# Side-chain replacements in a minibinder for dynein light chain

The target was a dynein light chain from Decapoda, a small subunit of the dynein motor complex. Its site comprised a partly hydrophobic β-sheet face, adjoining loops and a helix bearing several lysines.

Target sequence: MSSDRKAVVKNADMSEEMQQDAVDCATQAIEKFNIEKDIAAYIKKEFDKKYNPTWHCIVGRNFGSYVTHETKHFIYFYLGQVAILLFKSG

Starting 93-residue minibinder: MEKFVLEIEVEGKKLRLEVEKDDDYIFLSYEDDEYFIMFSVTEDENGIITAVVAISKNGGPLYLKILKLDKKDFTIDTLKDALKYVFKKVEAQ

Co-folded model of the target and the binder:
Amino acid sequence: MSSDRKAVVKNADMSEEMQQDAVDCATQAIEKFNIEKDIAAYIKKEFDKKYNPTWHCIVGRNFGSYVTHETKHFIYFYLGQVAILLFKSG
Amino acid sequence: MEKFVLEIEVEGKKLRLEVEKDDDYIFLSYEDDEYFIMFSVTEDENGIITAVVAISKNGGPLYLKILKLDKKDFTIDTLKDALKYVFKKVEAQ
């Protein structure tokens, strides 16, 4: 079953290029994995490779808008019904 | 890959959290109709651990705690303590 999920960026603090990479990477992850923790791990590892450590990724269905002062360079977006938060700590 | 279970009690409810461990990565994800819980631990080339704990209740705002500590200071109790800390913040809302 191919992914026909719509990407909706809800909030971001990163370049438009990085935002697009995050969406593309998440799309690839969802094509490969069905379990949220595997999807998150894939995205985190790809961003560590391309943009240097240390990235963190949270994937789930049931969490709302992200608010914290502890994150840097983040994106919170949906692919279909899946919520994704990706951010760099440091 | 190793797997183990953490049990934690929140508001009289016991949660069984399945934790996965690789050489330099620990991951925990749990979801039910009330909570979404995630914990992620990574180690950099200098032996510094970054741990992220994230909890949302009933689809509400995600509460985060980020810890940075030397690998020698990280234990399972560190994970449990961080989870309990964030739970207190989520439940105080």
């Amino acid at each position: 079953m191919s992914s026909d999920r719509k990407a909706v960026v809800k909030n971001a603090d990163m370049s438009e290029e990085m935002q697009q990479d995050a969406v593309d990477c998440a799309t690839q992850a969802i094509e490969k994995f069905n379990i949220e923790k595997d999807i998150a791990a894939y995205i985190k590892k790809e961003f560590d490779k391309k943009y240097n450590p240390t990235w963190h990724c949270i994937v789930g269905r049931n969490f709302g808008s992200y608010v914290t002062h502890e994150t840097k360079h983040f994106i919170y977006f949906y692919l279909g019904q899946v919520a994704i938060l990706l951010f760099k700590s440091g | 890959m190793e797997k183990f279970v953490l049990e934690i009690e929140v508001e009289g409810k016991k949660l069984r959290l399945e934790v996965e461990k690789d050489d330099d990565y620990i991951f925990l994800s749990y979801e039910d109709d009330e909570y979404f819980i995630m914990f992620s631990v990574t180690e950099d080339e200098n032996g510094i651990i970054t741990a992220v704990v994230a909890i949302s209740k009933n689809g509400g705002p995600l509460y985060l705690k980020i810890l940075k500590l030397d690998k020698k200071d990280f234990t399972i109790d560190t994970l449990k303590d961080a989870l309990k800390y964030v739970f207190k913040k989520v439940e105080a809302q």

The binder's sheet lay across target His56, Ile58, Phe63 and Phe87, while its Gly59–Gly60 loop hydrogen-bonded to the backbone of target Gly64. Binding was never measured; all structures and effects described here were computed. Each variant was made from the best design so far, called the template. Residues belong to the binder unless assigned to the target.

## Replacing Phe27

The first variant had methionine in place of Phe27, which rested against target Lys37. It was classified as affinity-enhancing in the prediction and became the template. Methionine kept the contact, and Ser56 gained a hydrogen bond to the backbone of target Asn62. A flexible chain may have fitted beside the lysine more easily than a ring.

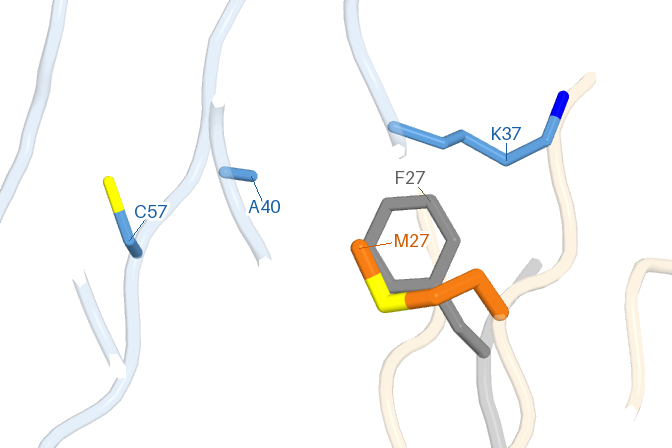
Methionine (orange) in place of Phe27 (gray), with target Lys37, Ala40 and Cys57 in blue. Here and below, any dashes link polar atoms that lie close in one sampled model; the description keeps to bonds found in a majority of the models.

## Replacing Tyr25, Met38 and Thr50

Aspartate stood in place of Tyr25, glutamine in place of Met38 and serine in place of Thr50. On the target, Tyr25 had touched Ala41 and Lys45, Met38 had touched Ile58, and Thr50 had touched His56. Judged against the template, the predicted hold was firmer, and all three were retained.

Gln38 still met target Ile58 and added a hydrogen bond to the backbone of target Val59. Ser50 hydrogen-bonded to target His56 and Ser89, whereas Asp25 only grazed the helix. The new bonds plausibly helped, although no replacement was tested alone.

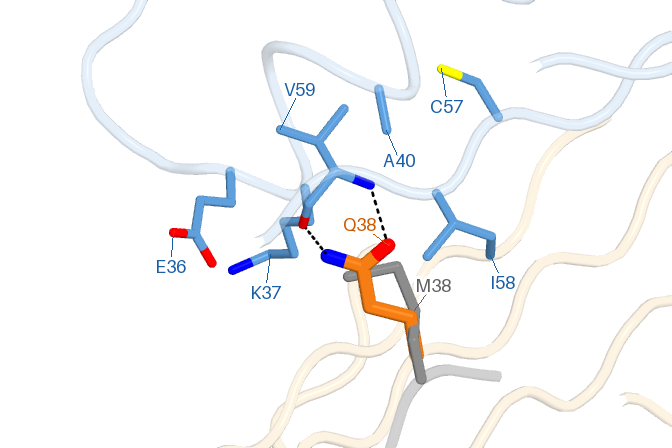
Glutamine in place of Met38, with target Cys57, Ile58 and Val59.

## Replacing Ala51, Gly60 and Leu64

This variant had leucine in place of Ala51, tyrosine in place of Gly60 and valine in place of Leu64. Ala51 had grazed target His56, Gly60 had bonded to target Gly64, and Leu64 had covered target Tyr66 and Phe87. The combination greatly weakened predicted affinity and was discarded. The binder could not be placed reliably, perhaps because tyrosine strained the loop or valine left a gap.

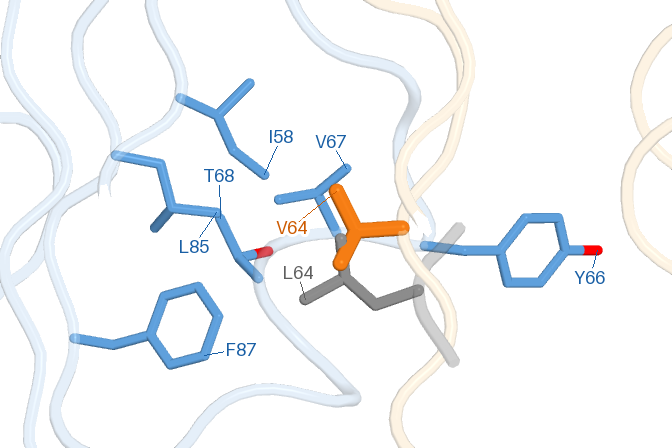
Valine in place of Leu64, with target Tyr66, Leu85 and Phe87.

## Replacing Leu28, Ala54 and Gly60

Phenylalanine was put in place of both Leu28, which brushed target Lys37, and Ala54, which touched target Ile58, with leucine in place of Gly60, a partner of target Gly64. The prediction classed the variant as strongly affinity-reducing, and the template stood. No dependable complex emerged. Crowding was a possible cause, since all three residues grew.

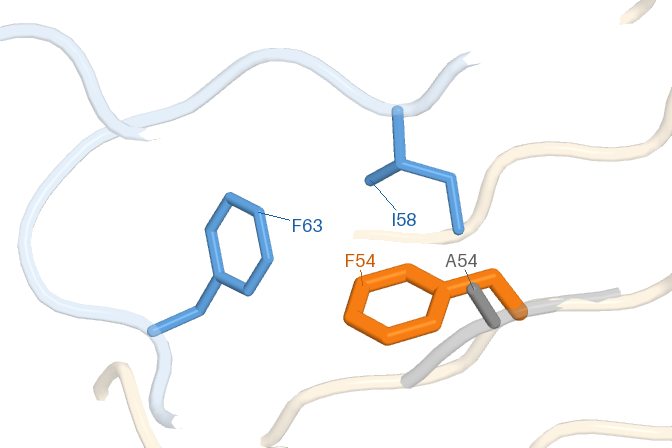
Phenylalanine in place of Ala54, with target Ile58 and Phe63.

## Replacing Asp25, Met27 and Leu62

Methionine came in place of Asp25, histidine in place of Met27 and tyrosine in place of Leu62. Asp25 had skimmed target Lys44 and Lys45, and Met27 had touched target Ala41. Leu62 had lain against target Ile58 and Phe63, its backbone bonded to target Ser65. Relative to the template, which was kept, the modelled hold was far looser. The binder's position became uncertain, and polar rings may have suited these hydrophobic contacts poorly.

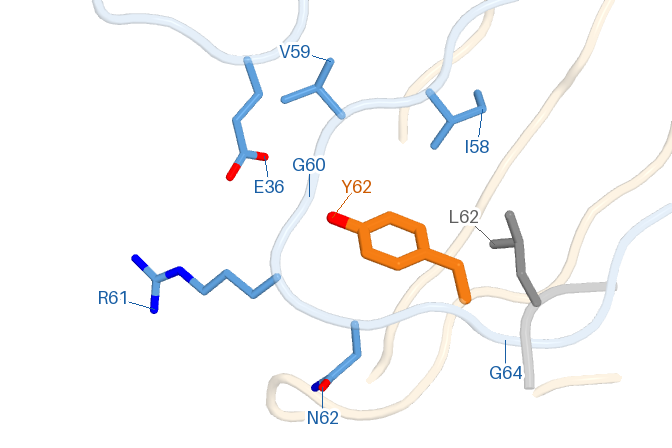
Tyrosine in place of Leu62, with target Ile58, Asn62 and Gly64.

## Replacing Asp25, Phe36 and Leu62

This variant combined glutamate in place of Asp25, arginine in place of Phe36 and methionine in place of Leu62. Phe36 had covered target Ile58, Val59, Gly60 and Phe63; the others made the contacts just described. Computed affinity fell sharply, and the variant was dropped. No binding arrangement was trustworthy. A charge on the hydrophobic patch was a likely cause, though not an isolated one.

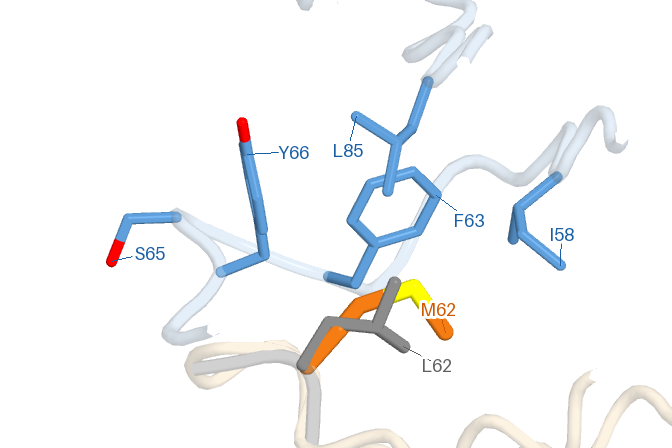
Methionine in place of Leu62, overlaid on the template's pose, with target Ile58, Phe63 and Ser65.

## Replacing Gln38, Gly59 and Gly60

Histidine stood in place of Gln38, serine in place of Gly59 and leucine in place of Gly60. The glutamine had hydrogen-bonded to target Val59, and both glycines to target Gly64. The predicted classification was affinity-reducing, so none was kept.

The binder shifted. His38 touched target Ile58 but lacked the glutamine's bond, and Leu60 made no lasting contact. Ser59 preserved its backbone bond and added a hydrogen bond to target Asn62. The lost bonds, including a salt bridge from Asp22 to target Lys45, may have outweighed the gains.

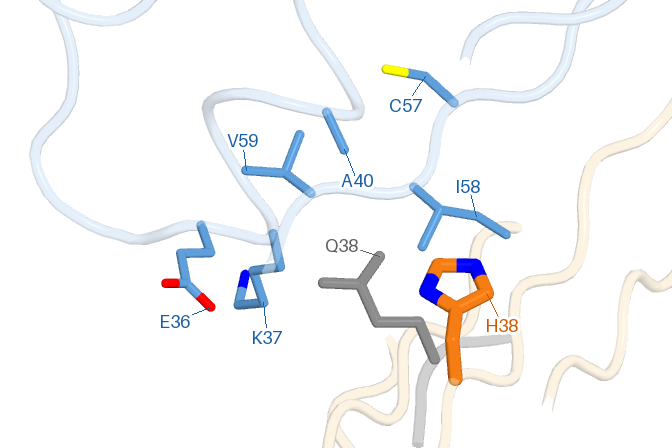
Histidine in place of Gln38, with target Cys57, Ile58 and Val59.

## Replacing Phe36, Val52 and Lys68

Leucine was put in place of Phe36, on the patch around target Ile58, and glutamine in place of both Val52 and Lys68. Val52 had contacted target His56 and Phe87, while Lys68 scarcely reached target Ser89 and Gly90. Judged against the template, the expected hold was much looser, and the variant was set aside. No reliable placement was found, possibly because hydrophobic coverage shrank at both 36 and 52.

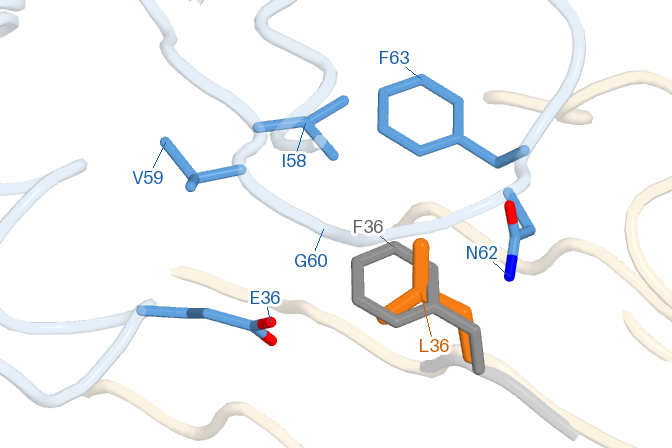
Leucine in place of Phe36, with target Ile58, Val59, Gly60 and Phe63.

## Replacing Ala54, Gly59 and Lys68

Aspartate came in place of both Ala54 and Gly59, partners of target Ile58 and Gly64 respectively, with methionine in place of Lys68, near the target's C-terminus. Together they severely weakened predicted affinity and were not retained. The complex could not be modelled with confidence. Burying a carboxylate against isoleucine would be costly, but the altered loop could also have contributed.

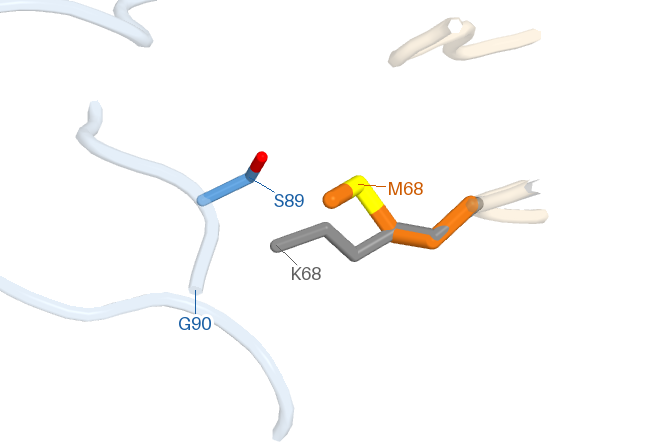
Methionine in place of Lys68, overlaid on the template's pose, with target Ser89 and Gly90.

## Replacing Phe39

This variant had isoleucine in place of Phe39, which made no persistent target contact. It was classified as strongly affinity-enhancing in the prediction and became the template. Ile39 did not engage the target either, although Ser40 gained contact with target His56 and Ser50 lost contact with target Thr54. These small changes did not explain so large an effect. Isoleucine favors β-strands and may have improved the binder's own packing.

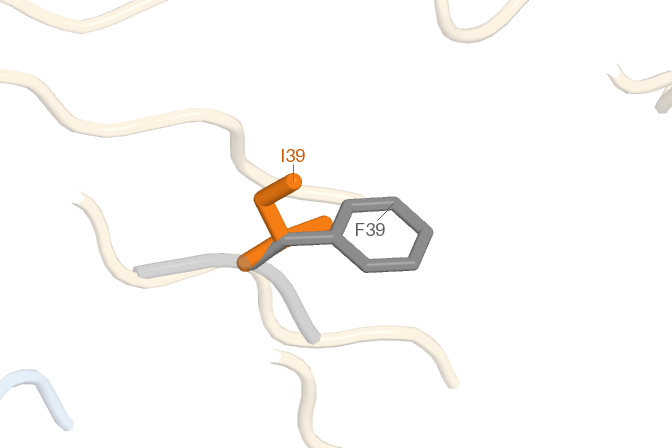
Isoleucine in place of Phe39, with no target residue near enough to draw.

## Replacing Phe36

Tyrosine stood in place of Phe36, then resting on target Ile58, Gly60 and Phe63. Compared with the template, the predicted hold was looser, and phenylalanine stayed. Tyr36 hydrogen-bonded to the backbone of target Val59 and touched target Gly60, Asn62 and Phe63, but left target Ile58. Accommodating the hydroxyl may have cost more than the bond repaid.

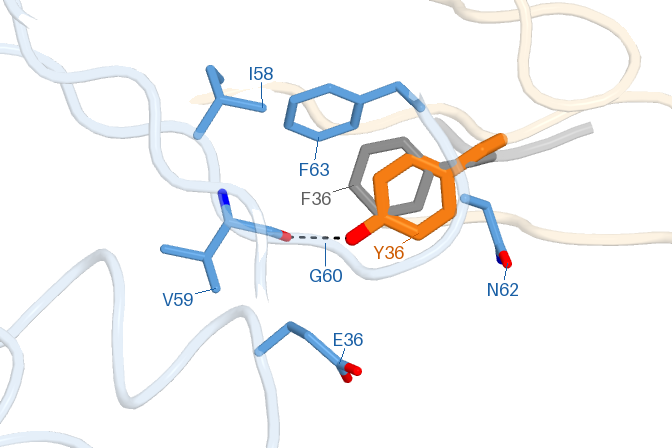
Tyrosine in place of Phe36, with target Ile58, Val59 and Phe63.

## Replacing Thr42, Ile49 and Ser56

Serine was put in place of Thr42, valine in place of Ile49 and alanine in place of Ser56. Thr42 had leaned on target Lys44 and Ser56 on target Phe63; Ile49 had no stable partner. The set improved computed affinity and was carried forward.

Ser42 hydrogen-bonded to target Lys44, Ala56 stayed against target Phe63, and Val49 remained unengaged. Asp25 gained a salt bridge with target Lys45, though it also approached the like-charged target Asp48. Better polar pairing along the helix and a nonpolar neighbor for the ring may both have helped.

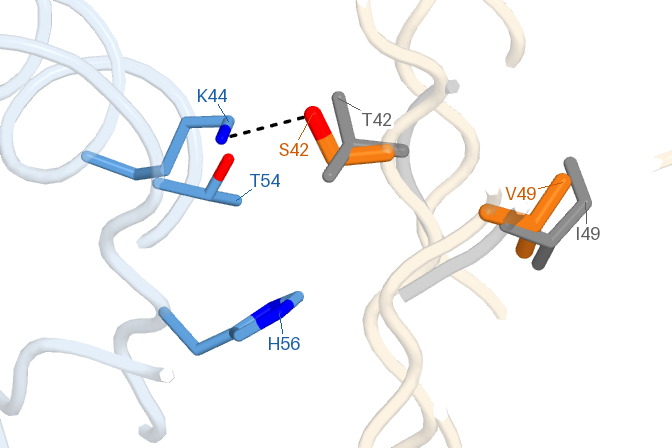
Serine in place of Thr42 and valine in place of Ile49, with target Lys44, Thr54 and His56.

## Replacing Glu18

Aspartate came in place of Glu18, which formed a salt bridge with target Lys37. The variant was predicted to be roughly affinity-neutral and was not adopted. The shorter chain hardly reached the lysine, suggesting that this bridge contributed little.

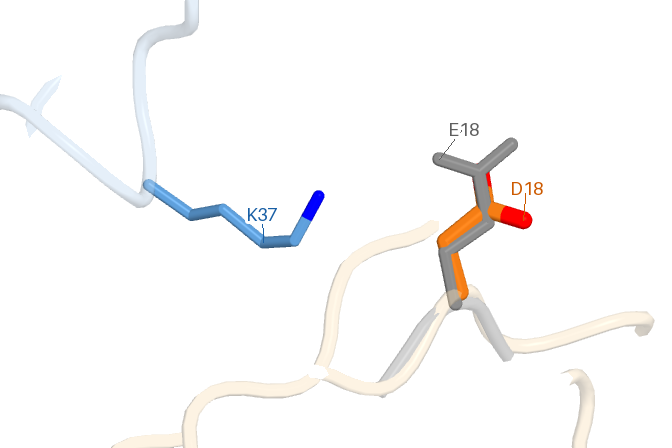
Aspartate in place of Glu18, with target Lys37.

## Replacing Val86

Alanine stood in place of Val86, a helix residue without sustained target contact. The modelled hold was neither clearly firmer nor looser than that of the template, which remained. Ala86 also made no contact, and new packing of Leu64 against target Leu85 and Phe87 brought no evident benefit.

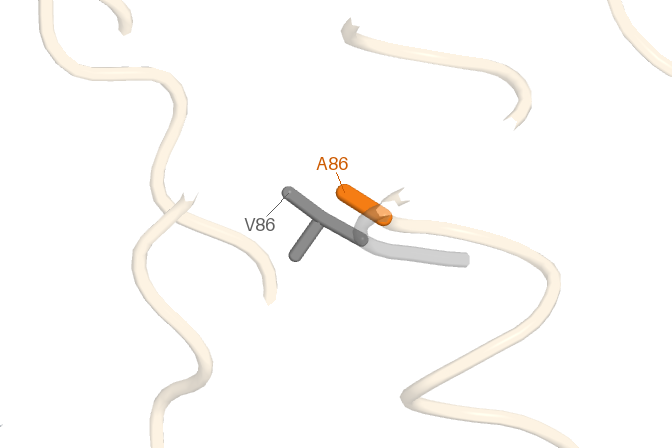
Alanine in place of Val86, with no target residue near enough to draw.

## Replacing Tyr63

Phenylalanine was put in place of Tyr63, which had no regular target partner. This left predicted affinity about as it was, and tyrosine was kept. The new ring touched target Val67, apparently to little effect.

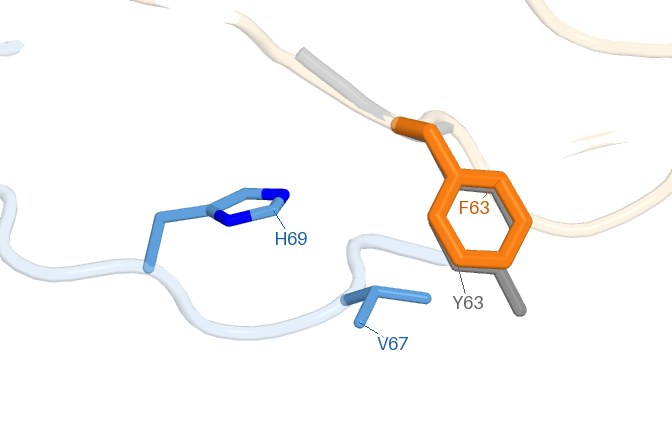
Phenylalanine in place of Tyr63, with target Val67 and His69.

## Replacing Ser29

This variant had alanine in place of Ser29, which lightly touched target Lys37. Its computed classification was approximately affinity-neutral, and the template stood. Ala29 settled against the lysine while Glu18 lost its salt bridge there, changes that were perhaps minor or offsetting.

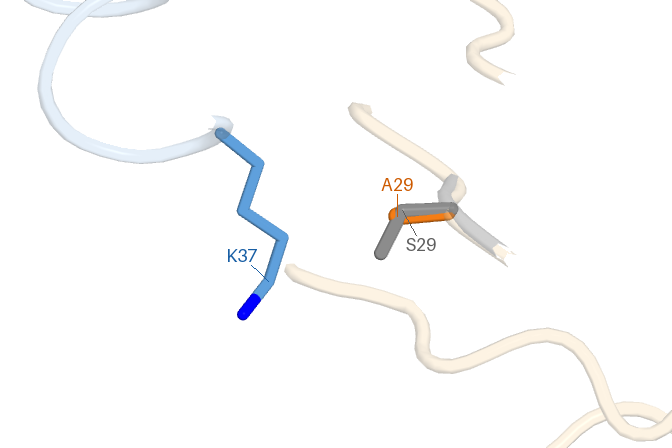
Alanine in place of Ser29, with target Lys37.

## The resulting design and the target's preferences

The best design carried Asp25, Met27, Gln38, Ile39, Ser42, Val49, Ser50 and Ala56. It was predicted to bind far better than the starting design, with a confidently modelled interface.

Final sequence: MEKFVLEIEVEGKKLRLEVEKDDDDIMLSYEDDEYFIQISVSEDENGIVSAVVAIAKNGGPLYLKILKLDKKDFTIDTLKDALKYVFKKVEAQ

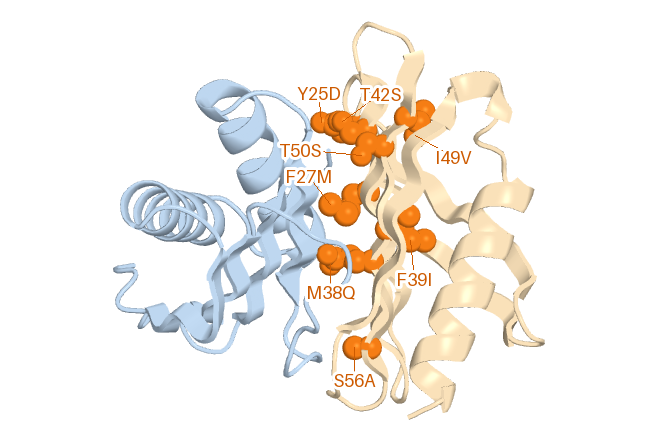
The whole final complex, with the target pale blue, the binder pale orange and side chains differing from the start as orange spheres.

The predictions favored a nonpolar center, with Phe36, Ala54, Ala56 and Leu62 over target Ile58 and Phe63, and Val52 over target His56 and Phe87. Around it they favored neutral hydrogen-bonding groups: Gln38 for the backbone of target Val59, serines at 40 and 50 for target His56, and Ser42 for target Lys44. Acidic residues at 18, 22 and 25 paired with the target's helical lysines, although the bridge at 18 appeared dispensable. Only flexible methionine at 27 and β-branched isoleucine at 39, the latter outside the interface, were individually shown to improve the prediction.

The predictions disfavored even an added hydroxyl on Phe36. Less certainly, because the replacements came in groups, they argued against bulky residues in place of Gly60, large or charged ones at 54, and polar or charged ones within the hydrophobic center.